Scientist: A proline in a loop of the target, a GNAT family acetyltransferase, sits amid several binder side chains. We start from these two chains.

Target: MIRDLRLDDRNVFLSMVKDFYSSDAVAHSVDPQHFEATFAAAMEKSPFLRALMMEEEGKPAGYALLSFTYSNEAGGLVVLIEEVYLSEACRGMGYGHQFFEFLEQEYPSAKRFRLEARKQNENAIRLYQRLGYEVLDYLQMVKDA

Starting minibinder, 76 residues: SMLDILRKILSFFKGKPPKDVSDEEAAKLKTVVFDLQEYLVANFGALGGTPDYKEILKIYSELTRILDAVREAKRQ

Modelled complex:
């Protein structure tokens, strides 16, 4: 079951985010104060961010963070899947498919769903390709402020 | 005006316990919330500093909380 993050999820959310940022899914370490700010923005219902809790039998199974932007190339709303985390006990059980089905049902007017994966994460890339995702043929470049 | 319509929508849903929101009303609320999100995202760059945008943002936030409560009430 997928629901919006609640105020009383704070400790479990921060624990899962810490575990996510310790994993091979992430290329960079991150200031833990970013996690607090993200939680606060989600609680304020920012239109640019949505935090989701994934539950199994009423217990936390994972989380997702979405962001939103406008793209002329896409012709409207883009849903960026920033993070998807499943606890070790819940991996490989079809919850990933359920999450992506939820997104398509939740955002029927979105023009694009976008995500990033590290090149070495071949299992995740194969999953995304099975779900209909394709490599976007641009080089991503960043400059931190 | 768009703001007058949004204020009326907010007033309607604020006056109703989440469990009393019908399935039809919940679907309309969802449409309003998601259309507002698209508007706020698309117009932040040009209008984000304006008083009207800030009020629409506040209404969006409040309606989103109501929608979340309605969805929670309908889960068993």
């Amino acid at each position: 079951m997928i629901r919006d993050l609640r105020l009383d999820d704070r400790n479990v959310f921060l624990s899962m985010v810490k575990d996510f940022y310790s994993s091979d899914a992430v290329a960079h370490s991150v200031d833990p104060q970013h996690f607090e700010a993200t939680f606060a923005a989600a609680m304020e219902k920012s239109p640019f961010l949505r935090a989701l809790m994934m539950e199994e039998e009423g217990k936390p199974a994972g989380y997702a963070l979405l962001s939103f932007t406008y793209s002329n190339e896409a012709g409207g709303l883009v849903v960026l899947i920033e993070e998807v985390y499943l606890s070790e006990a819940c991996r490989g059980m079809g919850y990933g498919h359920q999450f992506f089905e939820f997104l398509e049902q939740e955002y029927p007017s979105a023009k694009r769903f976008r995500l990033e994966a590290r090149k070495q994460n071949e299992n995740a890339i194969r999953l995304y390709q099975r779900l209909g995702y394709e490599v976007l043929d641009y080089l991503q470049m960043v400059k931190d402020a | 005006s768009m703001l007058d319509i949004l204020r009326k929508i907010l007033s309607f849903f604020k006056g109703k316990p989440p469990k009393d929101v019908s399935d039809e009303e919940a679907a309309k609320l969802k449409t309003v919330v998601f259309d507002l999100q698209e508007y706020l995202v698309a117009n932040f760059g040009a209008l984000g500093g304006t008083p009207d945008y800030k009020e629409i943002l506040k209404i969006y936030s409040e309606l989103t909380r109501i929608l979340d409560a309605v969805r929670e009430a309908k889960r068993q």

How do they meet?

Colleague: That proline is the target's P47. The binder's second helix lies against it and the target's F48, F68, Y70 and L77. The third helix also touches P47 and runs past the target's E44, K45, D4 and R6. Every structure and binding effect here, however believable, is a prediction and not a measurement.

Scientist: What does E38M do in the binder's second helix?

Colleague: The variant is expected to be a weaker binder. Methionine rests against the target's L77, as glutamate does, and the binder's F34 gains a contact with the target's Y107. Those contacts don't explain the decline, but a greasier side chain beside a leucine is no automatic gain. E38 stays.

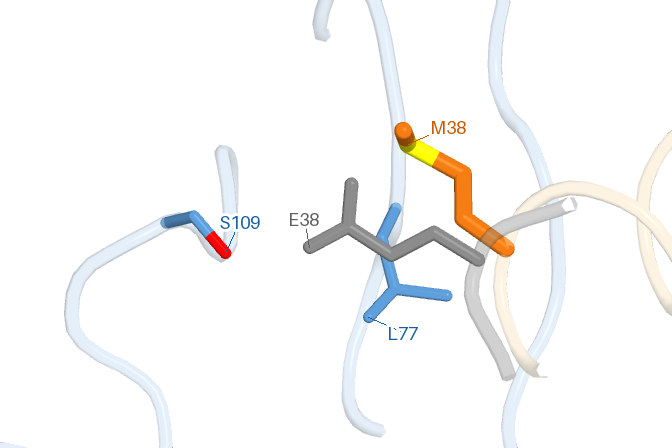
E38M beside the target's L77 and S109, with the old side chain gray, the new one orange and target residues blue. These views use one predicted model apiece and draw its polar contacts as dashes; some don't hold up in repeat predictions, and the text doesn't count them.

Scientist: And S61Q, in the third helix?

Colleague: That mutation is computed to be favorable. Glutamine keeps serine's hydrogen bond to the backbone of the target's E44 and also lies along the target's K45. The binder's R65 loses its bond to the target's M43 backbone, but the added surface contact plausibly outweighs that. S61Q enters the baseline, the best design so far, on which each new variant is built.

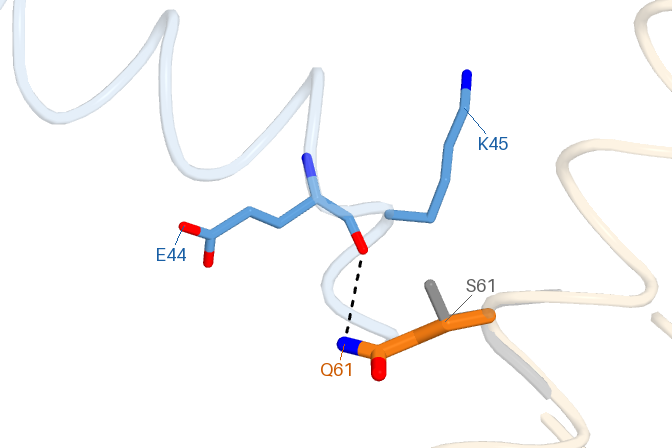
S61Q with the target's E44 and K45.

Scientist: How does L40R fare?

Colleague: It is expected to be a much weaker binder. Leucine in the second helix sits against the target's P47, whereas with arginine the binder can't be placed reliably, so its new contacts are unknown. A long, charged side chain is probably a poor partner for the nonpolar proline ring. We keep L40.

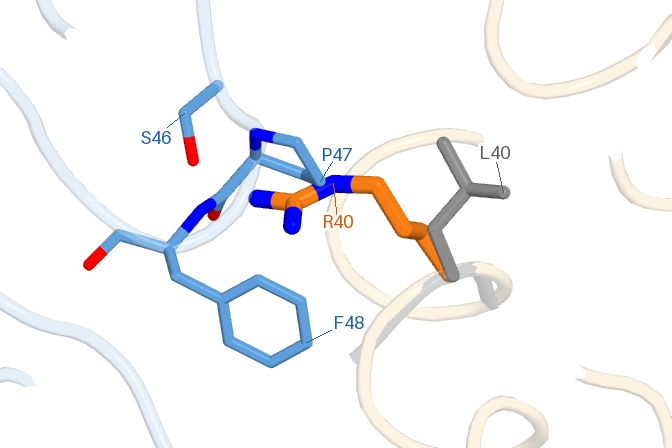
L40R, with the variant superimposed on the earlier design's pose, near the target's S46, P47 and F48.

Scientist: What about Y60T?

Colleague: This is computed to be strongly unfavorable. Tyrosine reaches from the third helix to the target's P47, while threonine makes no lasting contact with the target. Aromatic rings often stack well against proline, and the short replacement likely leaves that surface uncovered. The baseline retains Y60.

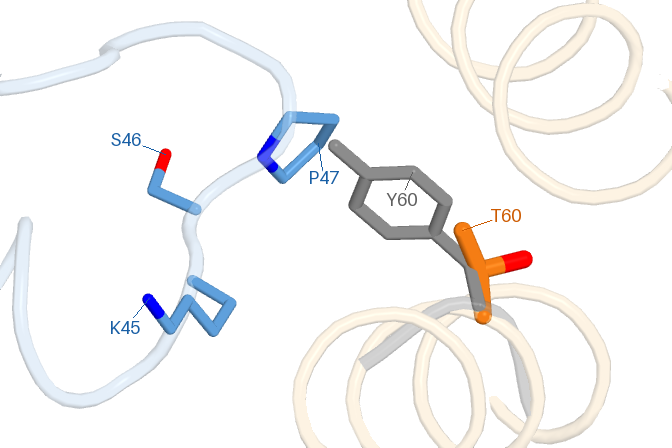
Y60T with the target's K45, S46 and P47.

Scientist: Does K28A change anything?

Colleague: Predicted binding is about the same. Position 28 is in the second helix, but neither lysine nor alanine there touches the target consistently, so the interface presumably has little to gain or lose. The mutation isn't carried forward.

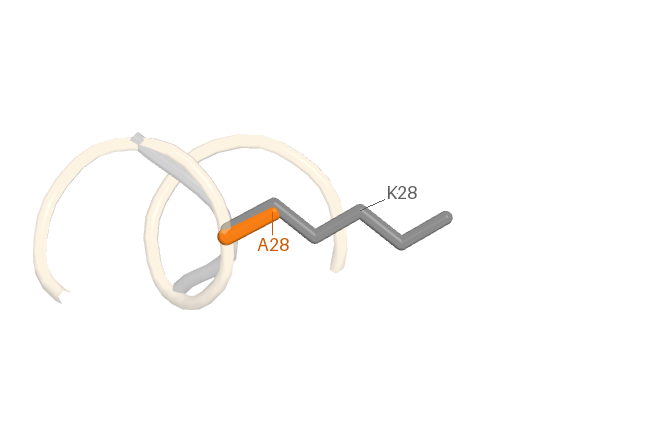
K28A, with no target residue near enough to be drawn.

Scientist: Suppose position 38 is shortened, with E38A.

Colleague: The mutation is computed to be neutral. In the current baseline, glutamate touches the target's L77 and hydrogen-bonds to the target's S109. Alanine only grazes L77 and lacks the bond, which suggests that those contacts contribute little on balance. E38 remains.

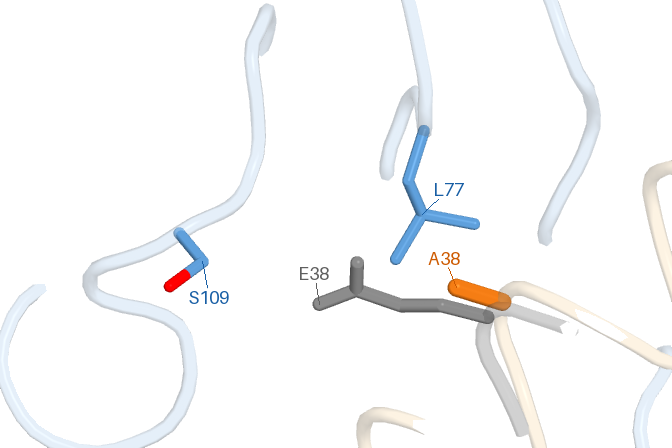
E38A with the target's L77 and S109.

Scientist: And reversing the charge there, with E38K?

Colleague: A weaker binder is expected. Lysine still lies against the target's L77 but makes no bond to S109. Alanine lacks that bond too, without penalty, so its loss can't be the whole reason. Perhaps lysine and methionine, both long and flexible, cost more to accommodate here than they give back. The baseline is unchanged.

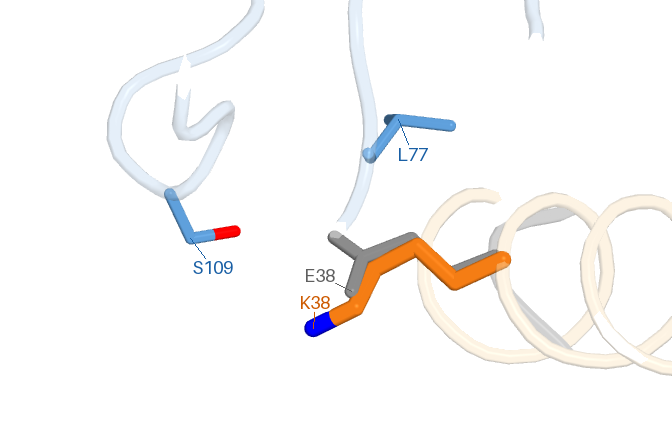
E38K alongside the target's L77 and S109.

Scientist: What happens with E72Q?

Colleague: It is expected to bind about as well as the baseline. Glutamate, late in the third helix, forms a salt bridge with the target's R6, which glutamine merely brushes. Exposed salt bridges often add little because water competes for both charges, and that may apply here. We stay with E72.

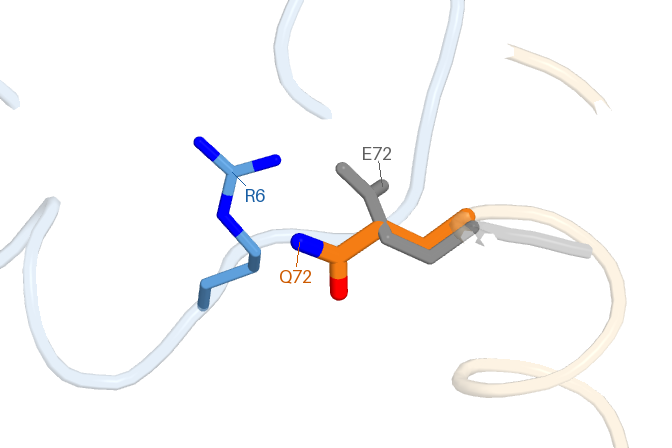
E72Q with the target's R6.

Scientist: D68E adds just one methylene group. Does it matter?

Colleague: Yes, the variant is expected to be a stronger binder. The binder's aspartate forms a salt bridge with the target's K45 while touching the target's D4, which is also negative. Glutamate keeps both features and additionally nestles against K45. Its extra reach seems to improve the fit with the lysine, even though the like charge stays close. D68E joins S61Q in the baseline.

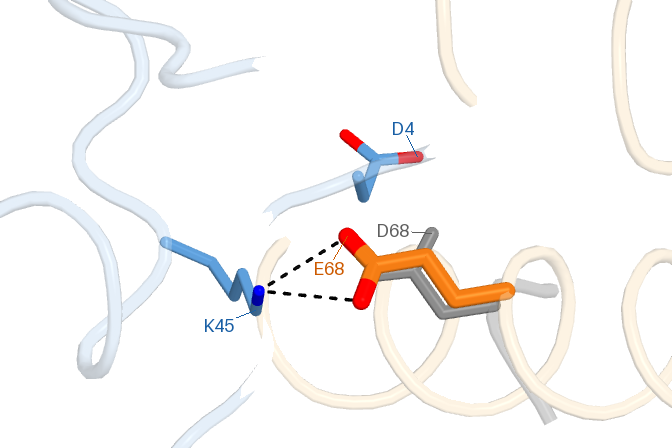
D68E with the target's D4 and K45.

Scientist: What comes of F44H, in the second helix?

Colleague: It is computed to be favorable. Phenylalanine and histidine both lean on the target's F48, so the contacts offer no clear reason. Histidine's smaller, more polar ring may keep the aromatic contact while tolerating nearby water better, but that is conjecture. The baseline now carries S61Q/D68E/F44H.

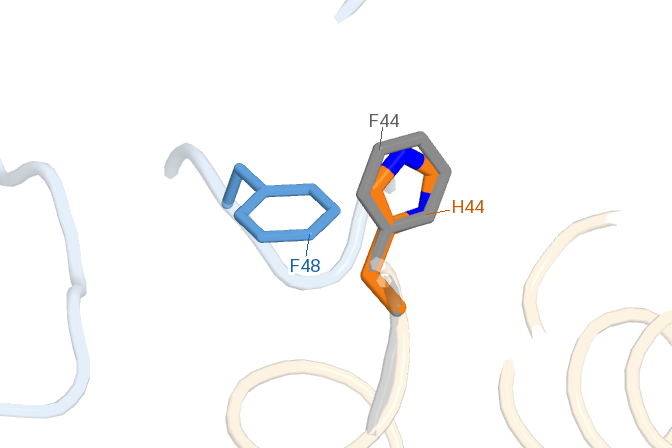
F44H with the target's F48.

Scientist: How about Q61Y?

Colleague: A far weaker binder is expected. Tyrosine presses against the target's E44 and K45 but gives up glutamine's hydrogen bond to the E44 backbone. The binder's R65 bond to the target's M43, present again in this baseline, also goes, although it does so with the favorable S61Q too. Serine and glutamine both bond to E44, so the likelier problem is a bulky ring that cannot do the same. Q61 is kept.

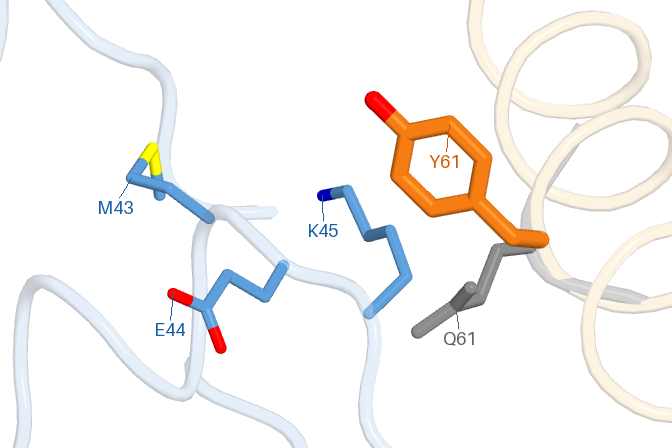
Q61Y with the target's M43, E44 and K45.

Scientist: What is the effect of A42V?

Colleague: The computed effect is unfavorable. Alanine in the second helix touches the target's Y70, and so does valine, with no new partner. Space against that ring may be tight, and valine's branched side chain is also less suited to a helix. Alanine stays.

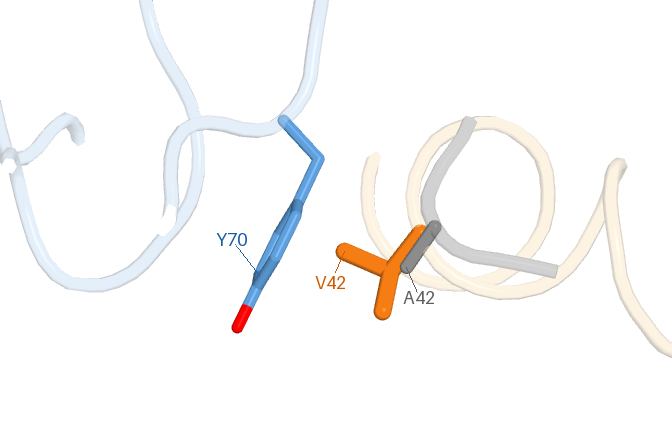
A42V with the target's Y70.

Scientist: And T64Y, in the third helix?

Colleague: No real change in binding is expected. Threonine touches the target's K45. Tyrosine does too, and also reaches the target's D4 and R50, hydrogen-bonding to both. However, the binder's E68 loses its close fit against K45, though not its salt bridge. The gains and the loss may cancel, so additional bonds need not mean a better design. T64 remains.

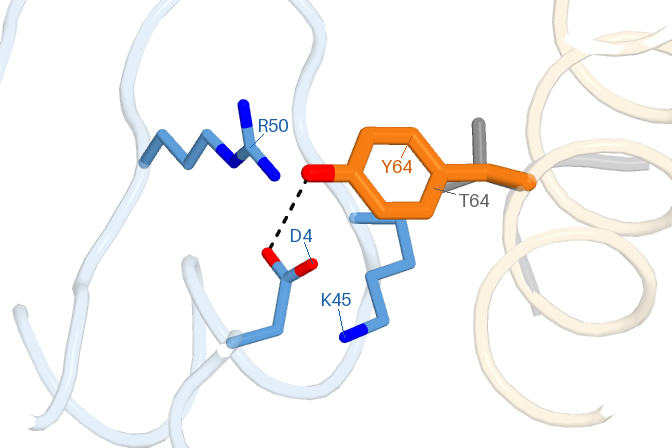
T64Y with the target's D4, K45 and R50.

Scientist: What does E38Q give?

Colleague: This mutation is computed to be neutral. Glutamine keeps glutamate's contact with the target's L77, hydrogen-bonds to its backbone and touches the target's Y70. The binder's F34 trades the target's E106 for L77, S109 and A110. With both glutamine and alanine tolerated, a negative charge at 38 looks dispensable, but the baseline keeps glutamate.

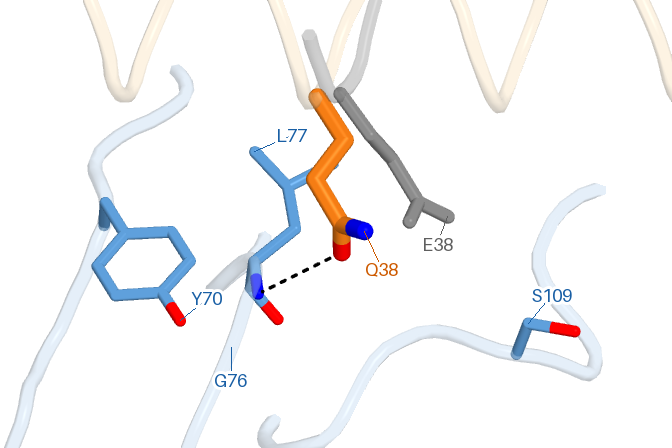
E38Q with the target's Y70, G76, L77 and S109.

Scientist: What if F34 itself changes, with F34L?

Colleague: The variant is expected to be neither a stronger nor a weaker binder. Phenylalanine in the second helix lies against the target's E106 and Y107, while leucine retains only Y107. An aromatic ring seems unnecessary here, and the mutation isn't adopted.

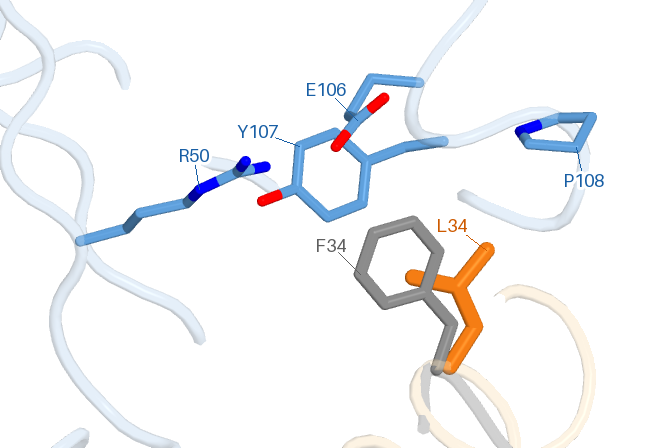
F34L with the target's R50, E106, Y107 and P108.

Scientist: And the smaller F34V?

Colleague: It too is computed to make little difference. Valine holds on to the target's Y107 but not E106. Elsewhere, the binder's K30 loses its salt bridge with E106 and R65 its bond to the target's M43, while E38 gains a bond to the target's S109. A modest nonpolar contact with Y107 may be all this position needs. F34 stays.

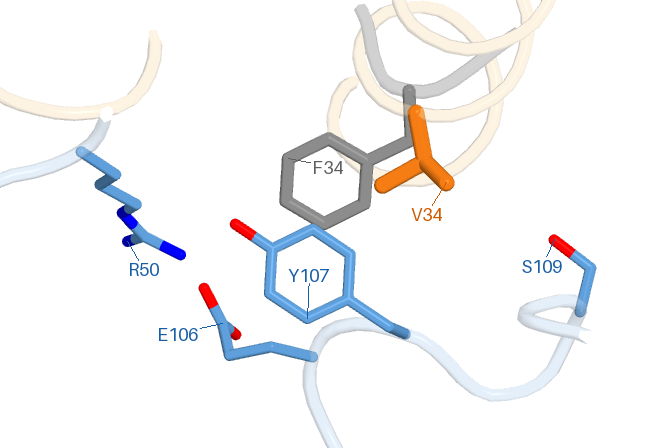
F34V with the target's R50, E106, Y107 and S109.

Scientist: Where does Q37N leave us?

Colleague: With what is expected to be a weaker binder. Glutamine in the second helix hydrogen-bonds to the backbone of the target's P47 and touches both P47 and the target's F68. Asparagine keeps only the touch on P47, and the binder's V41 loses contact with the target's L77. The same amide on a shorter arm apparently falls short of the backbone. We retain Q37.

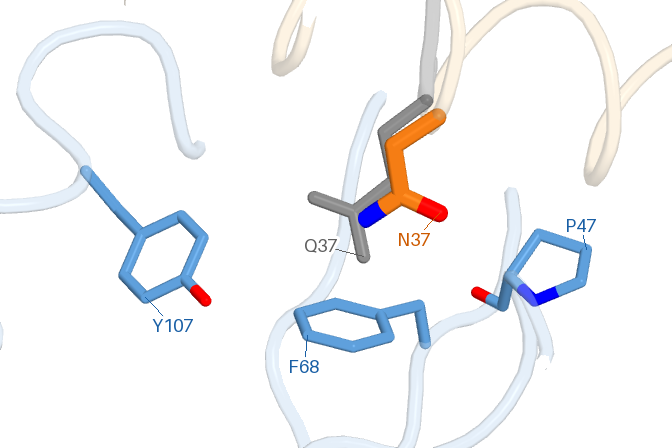
Q37N with the target's P47, F68 and Y107.

Scientist: How does A42M turn out?

Colleague: It is computed to be unfavorable. Methionine contacts the target's Y70, as alanine does, but the binder's E38 comes away from the target's L77. Methionine suits helices well, so crowding is the simpler explanation covering both it and valine. A42 is kept.

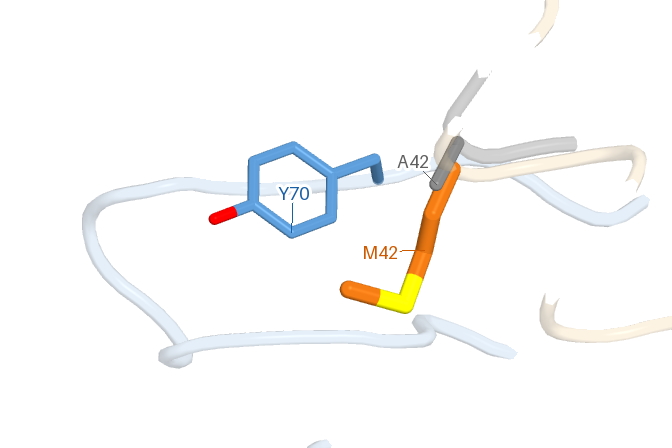
A42M with the target's Y70.

Scientist: Which design comes out best overall?

Colleague: The one with F44H/S61Q/D68E. It is expected to be a much stronger binder than the starting design, and its interface is predicted with confidence.

Final sequence: SMLDILRKILSFFKGKPPKDVSDEEAAKLKTVVFDLQEYLVANHGALGGTPDYKEILKIYQELTRILEAVREAKRQ

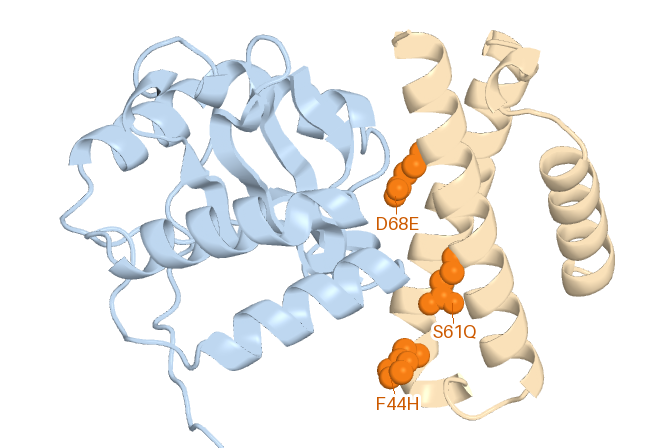
The whole final complex, with the target pale blue, the binder pale orange and side chains that differ from the start as orange spheres.

Scientist: So what does this target want from a binder?

Colleague: The predictions favor a close fit around the target's P47, with nonpolar leucine at binder position 40, aromatic tyrosine at 60, and glutamine at 37, long enough to bond to the backbone. The binder's V41 and L57 also touch that proline, though no variant tests them. Against the target's aromatic rings, histidine is preferred to phenylalanine at 44, beside F48, and small alanine is preferred at 42, beside Y70.

Along the target's E44 and K45, the predictions favor polar side chains with some reach: glutamine at binder position 61 to bond to the E44 backbone, and glutamate at 68 to pair with K45. Binder positions 28, 34, 64 and 72 tolerate the substitutions tried, and 38 accepts glutamate, glutamine or alanine. The changes computed to be most unfavorable are arginine at 40, threonine at 60 and tyrosine at 61. The predictions also argue against shortening 37, enlarging 42, or placing methionine or lysine at 38.